The starting design was a nanobody (VHH) that sat against its target, a secreted protein or one domain of it, mainly through CDR2 and CDR3. All structures and binding effects described here were predicted, and none was measured.

Target sequence: MTGEGCEPDVPGAGGFVVDARDGRVGRVTGRSGPNLRLRPPGGGPEWDCPPEAVRPASPGVVLRARVTEINREGQLPR

Starting design: QVQLQESGGGLVQPGGSLRLSCAASGDFSSIDNVGWYRQAPGHQRELVAVKLSDGTTLYTESVKGRFTISRDNARKMVYLQMNSLKPEDTAVYYCNAIRFLSDYDPYDKDRYWGQGTQVTVSS

A model of the two together, with the target as the first chain:
Amino acid sequence: MTGEGCEPDVPGAGGFVVDARDGRVGRVTGRSGPNLRLRPPGGGPEWDCPPEAVRPASPGVVLRARVTEINREGQLPR
Amino acid sequence: QVQLQESGGGLVQPGGSLRLSCAASGDFSSIDNVGWYRQAPGHQRELVAVKLSDGTTLYTESVKGRFTISRDNARKMVYLQMNSLKPEDTAVYYCNAIRFLSDYDPYDKDRYWGQGTQVTVSS
């Protein structure tokens, strides 16, 4: 089951985590030096989060973040 | 509901020290994160220090080793000990608190801010 798609050099890549410093949720997209690089589900600039601030996103948080991503994609014109 | 009030700012020479205090009123025991932000004229407000509910402390790089955040739940106080102050530390310092209404839920949280206290480090 390993090797499906590209894996970045960061544990939990492609999943959601919470930046406990301020409560932002973000999808892990890679690393930036010692930090994880996170992408907001609603769009906008990525940001860096130190590993010490990273906390698991609960299933409810994951669901709401995915809904936000889907809604953003559905708003794009054709 | 939580209210925050800072004190302890002032004018200090480079190399000096200050201790900022933040008095909380209301339900401080429900607060998960406490922190300090600062804003210099013409700059965005930036995180200085944060203490998480599990005791983890994090600092912006420019203050590491010089500043220490602490929290006293019994007295409902948050402190920032600032040592070896530099002119670059000149700013209004704001106390910050966050309550997560469930397990770090970004969609269900409250943030509280103090009014700020001026710190001026001048040669």
């Amino acid at each position: 089951m390993t090797g499906e798609g590209c894996e970045p050099d960061v544990p939990g890549a492609g999943g959601f985590v919470v930046d406990a410093r301020d409560g932002r949720v973000g999808r892990v997209t890679g690393r930036s030096g010692p930090n994880l690089r996170l992408r907001p589900p609603g769009g906008g600039p990525e940001w860096d989060c130190p590993p010490e601030a990273v906390r698991p996103a609960s299933p409810g948080v994951v669901l709401r973040a995915r809904v936000t991503e889907i809604n953003r994609e559905g708003q794009l014109p054709r | 509901q939580v209210q925050l009030q800072e004190s302890g700012g002032g004018l200090v020479q480079p190399g000096g020290s200050l201790r900022l205090s933040c008095a909380a009123s209301g339900d401080f025991s429900s607060i998960d994160n406490v922190g300090w932000y600062r804003q210099a004229p013409g700059h965005q407000r930036e995180l200085v220090a944060v203490k998480l509910s599990d005791g983890t402390t994090l600092y912006t790089e420019s203050v590491k080793g010089r500043f220490t955040i602490s929290r006293d739940n019994a007295r409902k106080m948050v402190y920032l000990q600032m040592n070896s102050l530099k002119p670059e530390d000149t700013a209004v310092y704001y106390c910050n608190a966050i309550r997560f209404l469930s397990d770090y839920d970004p969609y269900d949280k409250d943030r509280y801010w103090g009014q700020g206290t001026q710190v001026t480090v001048s040669s």

Residues are numbered sequentially along each chain, not by an antibody scheme. All three CDRs met the target loop spanning A20 to D22. Binder N33 hydrogen-bonded to the backbone of A20 and R21, and binder K109 to that of D22. In CDR2, V50 lay against target R21, L52 against A20, and L58 against R21 and A53, while D54 formed a salt bridge with target R55. In CDR3, I98 met target D22, F100 met G23, and Y104 met A20 and R55. Binder residues 105 to 107 covered target R24, V25 and the helical residues V61 and R64. This design was the first baseline, and each variant was made from the baseline of the time.

The variant with D to Y at position 54 was predicted to perform worse against the target than the baseline. The aspartate had paired with R55 on a target strand, whereas the tyrosine variant could not be placed reliably. Loss of the charge pair was a plausible cause.

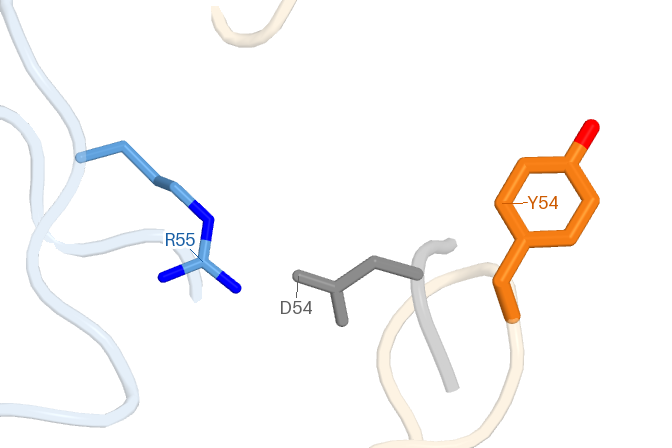
D to Y at position 54 beside target R55, with the old side chain in gray, the new one in orange and target residues in blue. Dashes in these pictures mark polar contacts in a single prediction; the description keeps to bonds found in a majority of the models.

Evaluation of D to S at position 105 suggested better predicted binding, and this variant became the baseline. The CDR3 aspartate had rested on target V61 and formed a salt bridge with R64, while serine only grazed G23 and V61. These reduced contacts did not explain the gain, although a small neutral residue may have avoided the cost of holding a charge against a hydrophobic valine.

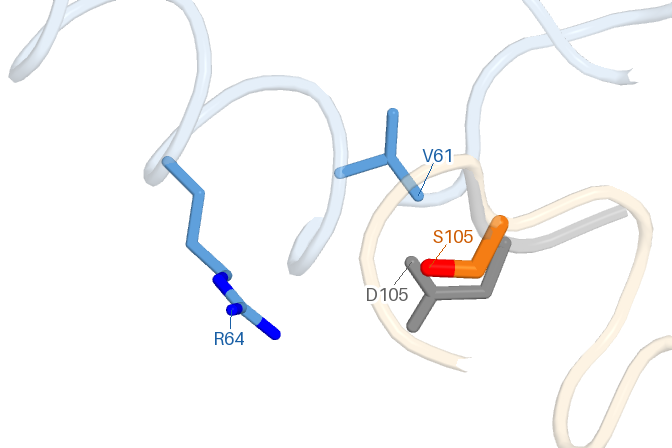
D to S at position 105, with target V61 and R64.

For Y to L at position 107, the computed verdict was a loss. In the new baseline, the tyrosine lay along the target helix at V61 and R64 and hydrogen-bonded to the backbone of A65. Leucine kept no lasting contact, and binder Y104 also came away from target R55. Hydrophobicity alone seemed insufficient here.

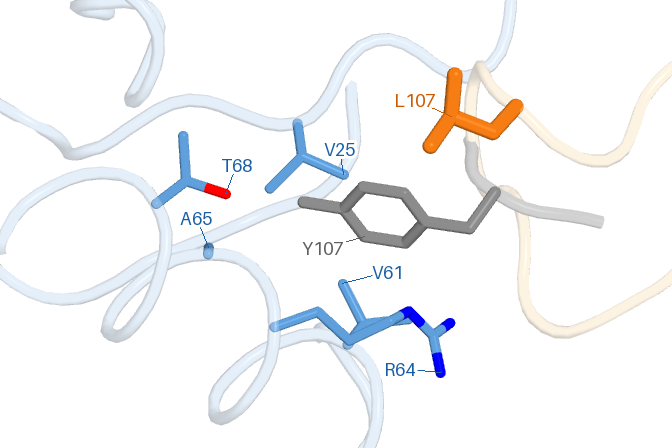
Y to L at position 107, with target V25, V61, R64, A65 and T68.

With Y to N at position 107, the modelled complex appeared less stable than the baseline. Asparagine can form hydrogen bonds, but it retained none of the tyrosine's contacts with the helix. Together with the leucine result, this suggested a need for the reach and broad face of the ring.

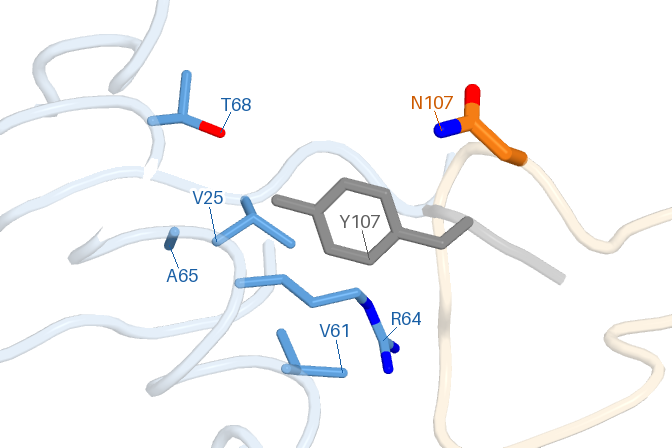
Y to N at position 107, with target V25, V61, R64, A65 and T68.

The form carrying D to I at position 108 performed worse than the baseline in the prediction. In the baseline, this aspartate formed a salt bridge with target R64, whereas isoleucine only brushed D22. Binder P106 gained contact with target V18, but Y104 lost V18, A20 and R55. The charge pair may have helped to position CDR3.

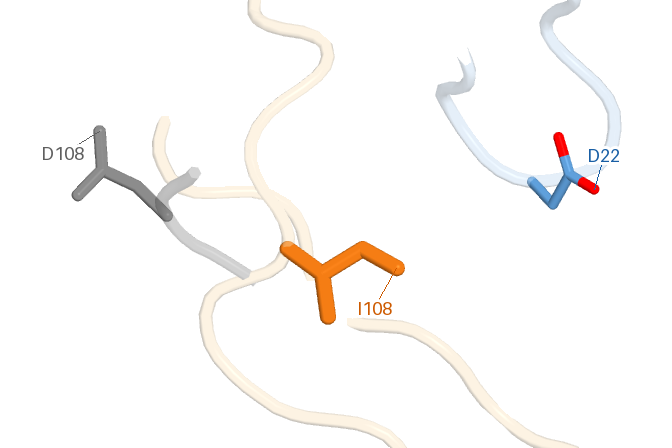
D to I at position 108 near target D22, with the old binder laid onto the new pose.

Modelling T to Y at position 56 suggested much poorer binding. The CDR2 threonine had made only glancing contact with target E52 and R55, and no dependable pose emerged with tyrosine. A large ring may have been hard to accommodate so near the salt bridge between binder D54 and target R55.

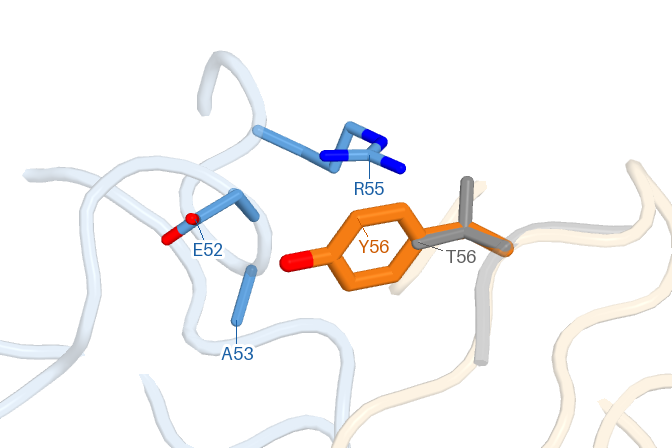
T to Y at position 56, with target E52, A53 and R55 and the variant laid onto the earlier design's pose.

R to Q at position 111 was a predicted loss. The arginine had lightly touched target D22, and glutamine made no persistent contact. Target V18 exchanged binder Y104 for P106, and binder Y107 gained target V25. A positive charge near the acidic D22 may have helped even without close contact.

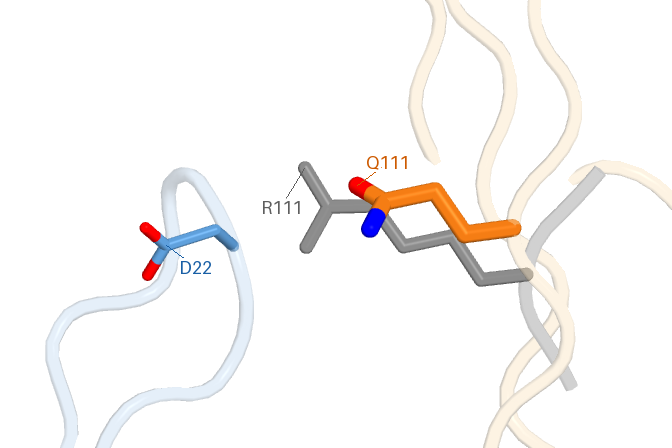
R to Q at position 111, with target D22.

Carrying F to H at position 100, the complex was computed to be far less stable than the baseline. The phenylalanine had covered target D22 and G23, while the histidine variant had no well-defined placement. Glycine leaves the backbone accessible to a flat ring, and the smaller, more polar histidine probably covered this surface poorly.

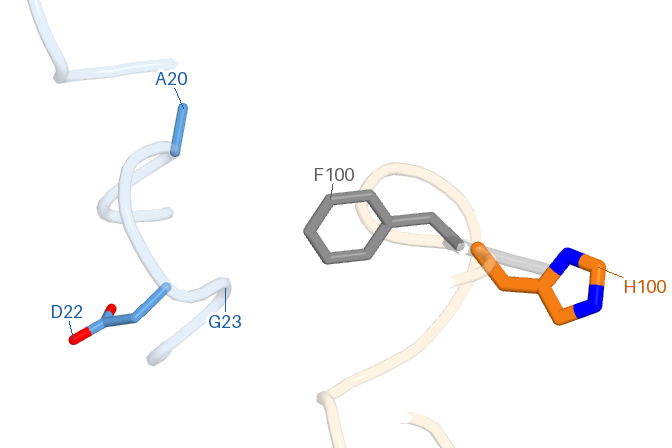
F to H at position 100, with target A20, D22 and G23.

The variant with L to T at position 52 was predicted to perform far worse than the baseline. Both side chains contacted target A20. Binder T56 gained a hydrogen bond to target R55 and Y107 gained V25, while Y104 lost R55. These exchanges did not readily explain so large a loss, but the shorter, polar threonine may have buried the alanine less completely.

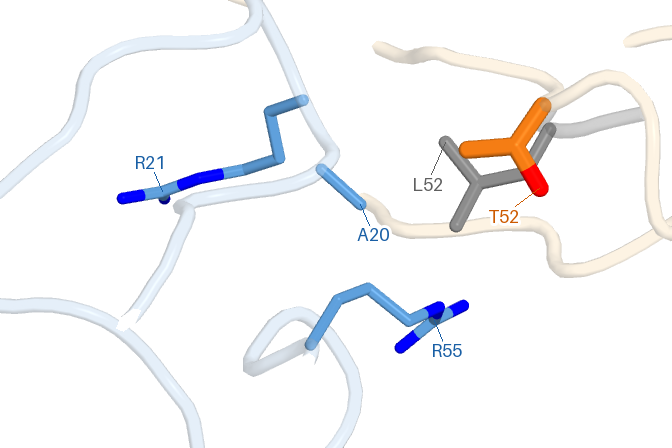
L to T at position 52, with target A20, R21 and R55.

The calculation for L to I at position 58 pointed to better binding, and the mutation joined S105 in the baseline. Isoleucine kept the leucine's contacts with target R21 and A53 and added E52. Branching closer to the backbone may have fitted the same hydrophobic volume more snugly between the target's loop and this helical segment.

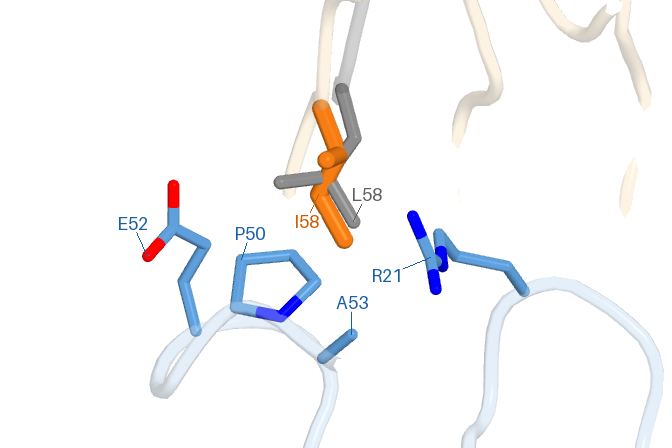
L to I at position 58, with target R21, P50, E52 and A53.

For Y to P at position 104, the prediction was a large loss. The tyrosine had spanned target V18, A20 and R55, whereas proline met R64 in a shifted pose. Binder R111 gained a hydrogen bond to the backbone of target D22, but N33 lost its bond to R21, F100 left D22, and P106 left V25. Removing the aromatic ring while restricting the backbone probably reshaped CDR3.

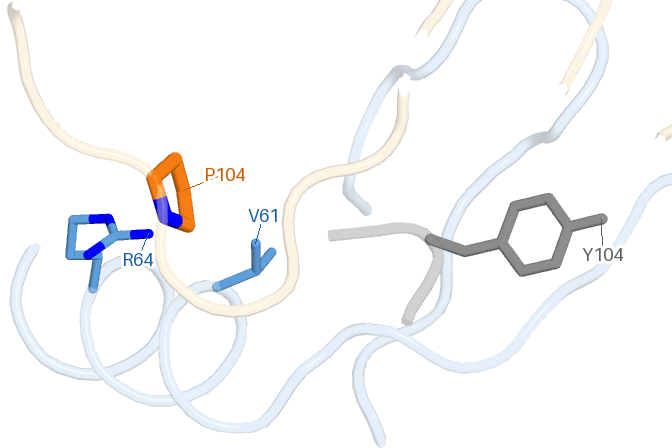
Y to P at position 104, with target V61 and R64 and the old binder laid onto the new pose.

With S to K at position 105 and Y to V at position 107, the modelled complex appeared less stable than the baseline. Lysine lost the serine's faint contacts, and valine merely skimmed target V25 where tyrosine had covered V61 and R64. Binder I98 also lost target D22, and Y104 lost V18 and A20. The result agreed with the other replacements of Y107, although the two mutations were not separated.

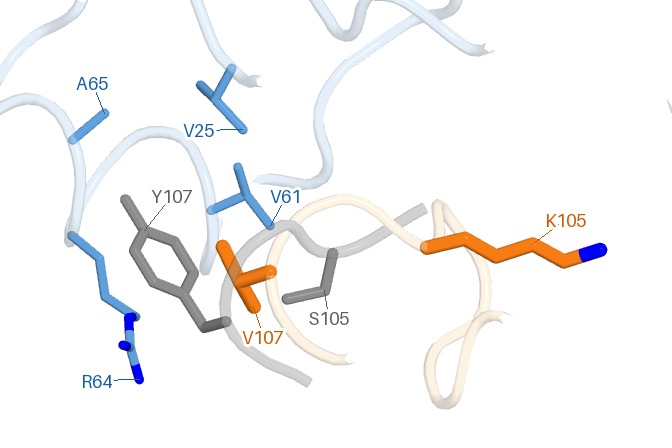
S to K at position 105 and Y to V at position 107, with target V25, V61, R64 and A65.

Against the target, the form with D to S at position 103 was expected to do worse than the baseline. A marginal contact between this CDR3 aspartate and target S58 disappeared. So small a change did not explain the outcome.

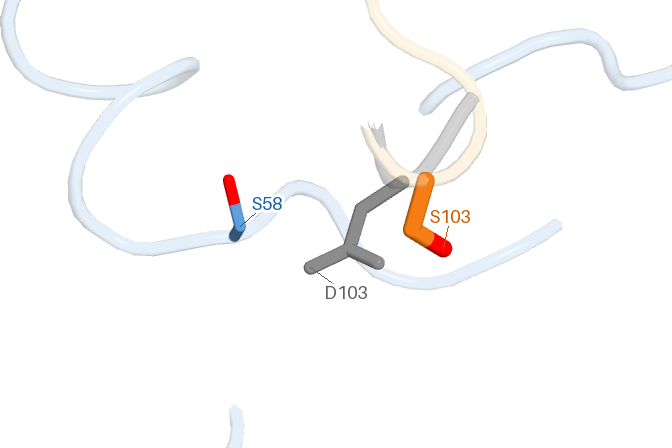
D to S at position 103, with target S58.

Modelling V to L at position 50 together with I to V at position 58 suggested poorer binding. Position 50 still met target R21, but the valine at 58 only grazed R21, P50 and E52, where isoleucine had pressed against R21, E52 and A53. Binder L47 lost target R21 and Y107 lost V61 and R64, while K109 gained packing against D22. Valine may have underfilled its site, but neither mutation was tested alone.

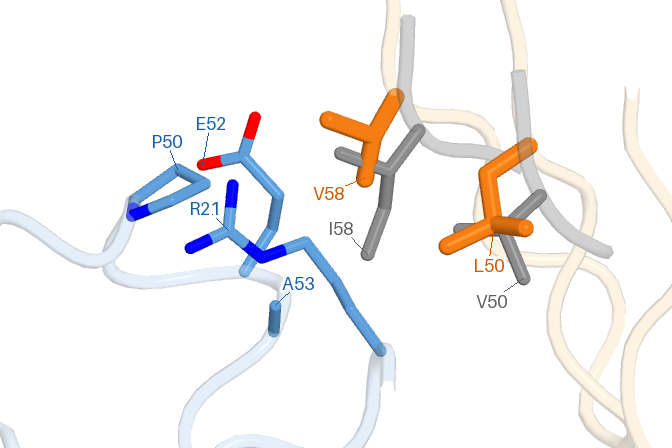
V to L at position 50 and I to V at position 58, with target R21, P50, E52 and A53.

The computed verdict on D to S at position 54 was a large loss. The salt bridge with target R55 gave way to a faint contact. Since both a small and a bulky neutral residue had fared poorly here, the negative charge was probably what mattered.

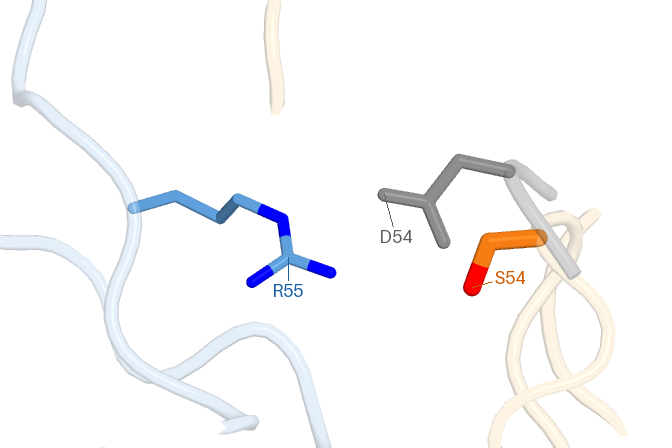
D to S at position 54, with target R55.

Carrying P to L at position 106, the modelled complex appeared about as stable as the baseline, and the mutation was not kept. Proline had contacted target V25 and V61, and leucine retained only V61. Binder Y107 moved from target V61 to V25, while Y104 lost V18 and A20. Positions 106 and 107 seemed able to share this hydrophobic patch in more than one way.

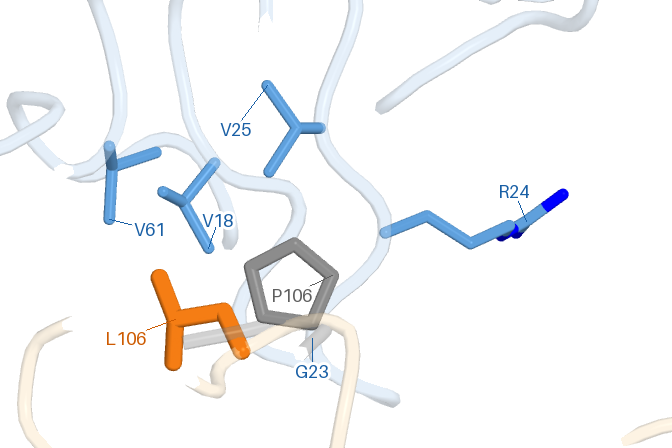
P to L at position 106, with target V18, G23, R24, V25 and V61.

The variant combining I to Y at position 98 with F to H at position 100 was predicted to perform far worse than the baseline. Both original residues had rested on target D22, with F100 also covering G23, and the variant could not be positioned with confidence. Histidine alone had caused a large loss on an earlier baseline, so the tyrosine's own effect remained unknown.

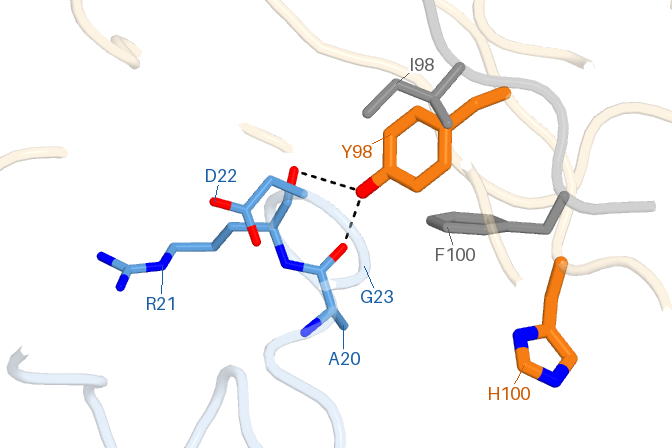
I to Y at position 98 and F to H at position 100, with target A20, R21, D22 and G23.

The calculation for Y to W at position 104 suggested essentially unchanged binding, and tyrosine was retained. Tryptophan contacted the same target residues, V18, A20 and R55. In light of the proline result, the site appeared to suit a broad aromatic face, with no benefit from a larger one.

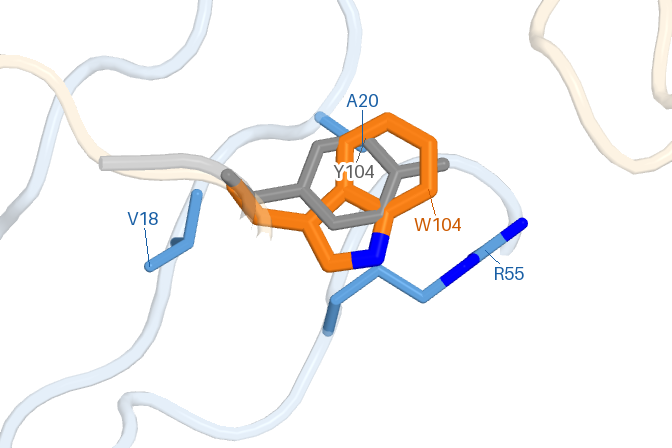
Y to W at position 104, with target V18, A20 and R55.

T to I at position 57 with L to P at position 101 was a predicted gain, and both mutations were kept. Neither position made lasting contact with the target before or after, and binder Y104 lost target V18, so the contacts offered no explanation. Proline may have stiffened CDR3, or isoleucine may have steadied CDR2, but their effects were not isolated.

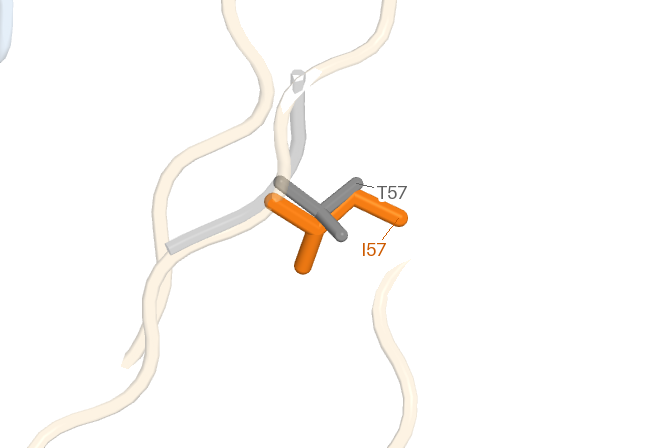
T to I at position 57, with no target residue close enough to be drawn.

The best design overall thus carried T to I at position 57, L to I at position 58, L to P at position 101 and D to S at position 105. It was predicted to bind far better than the starting design, and its interface was modelled with moderate confidence.

Final design: QVQLQESGGGLVQPGGSLRLSCAASGDFSSIDNVGWYRQAPGHQRELVAVKLSDGTIIYTESVKGRFTISRDNARKMVYLQMNSLKPEDTAVYYCNAIRFPSDYSPYDKDRYWGQGTQVTVSS

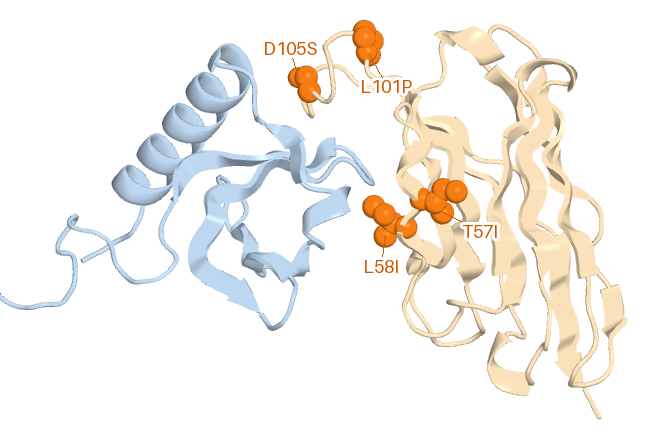
The whole final complex, with the target in pale blue, the binder in pale orange and the side chains that differ from the start as orange spheres.

Taken together, the predictions favored a binder that surrounded the target segment from A20 to G23 with hydrophobic side chains, while N33 and K109 hydrogen-bonded to its backbone. This meant leucine at binder position 52 against target A20, isoleucine at 58 against R21, E52 and A53, and phenylalanine at 100 over D22 and G23, with binder V50 and I98 alongside. Target R55 was best met by aspartate at 54 and by tyrosine or tryptophan at 104. The target helix at V61 and R64 favored tyrosine at 107, accepted proline or leucine at 106, and did better with serine than aspartate at 105.

The predictions disfavored removing the charges of binder D54, D103, D108 or R111, placing a bulky ring at 56, using smaller and more polar residues at 52 or 100, and giving up the aromatic rings at 104 or 107. They favored keeping these features and making changes around them, including isoleucine at 57 paired with proline at 101, outside the direct contacts.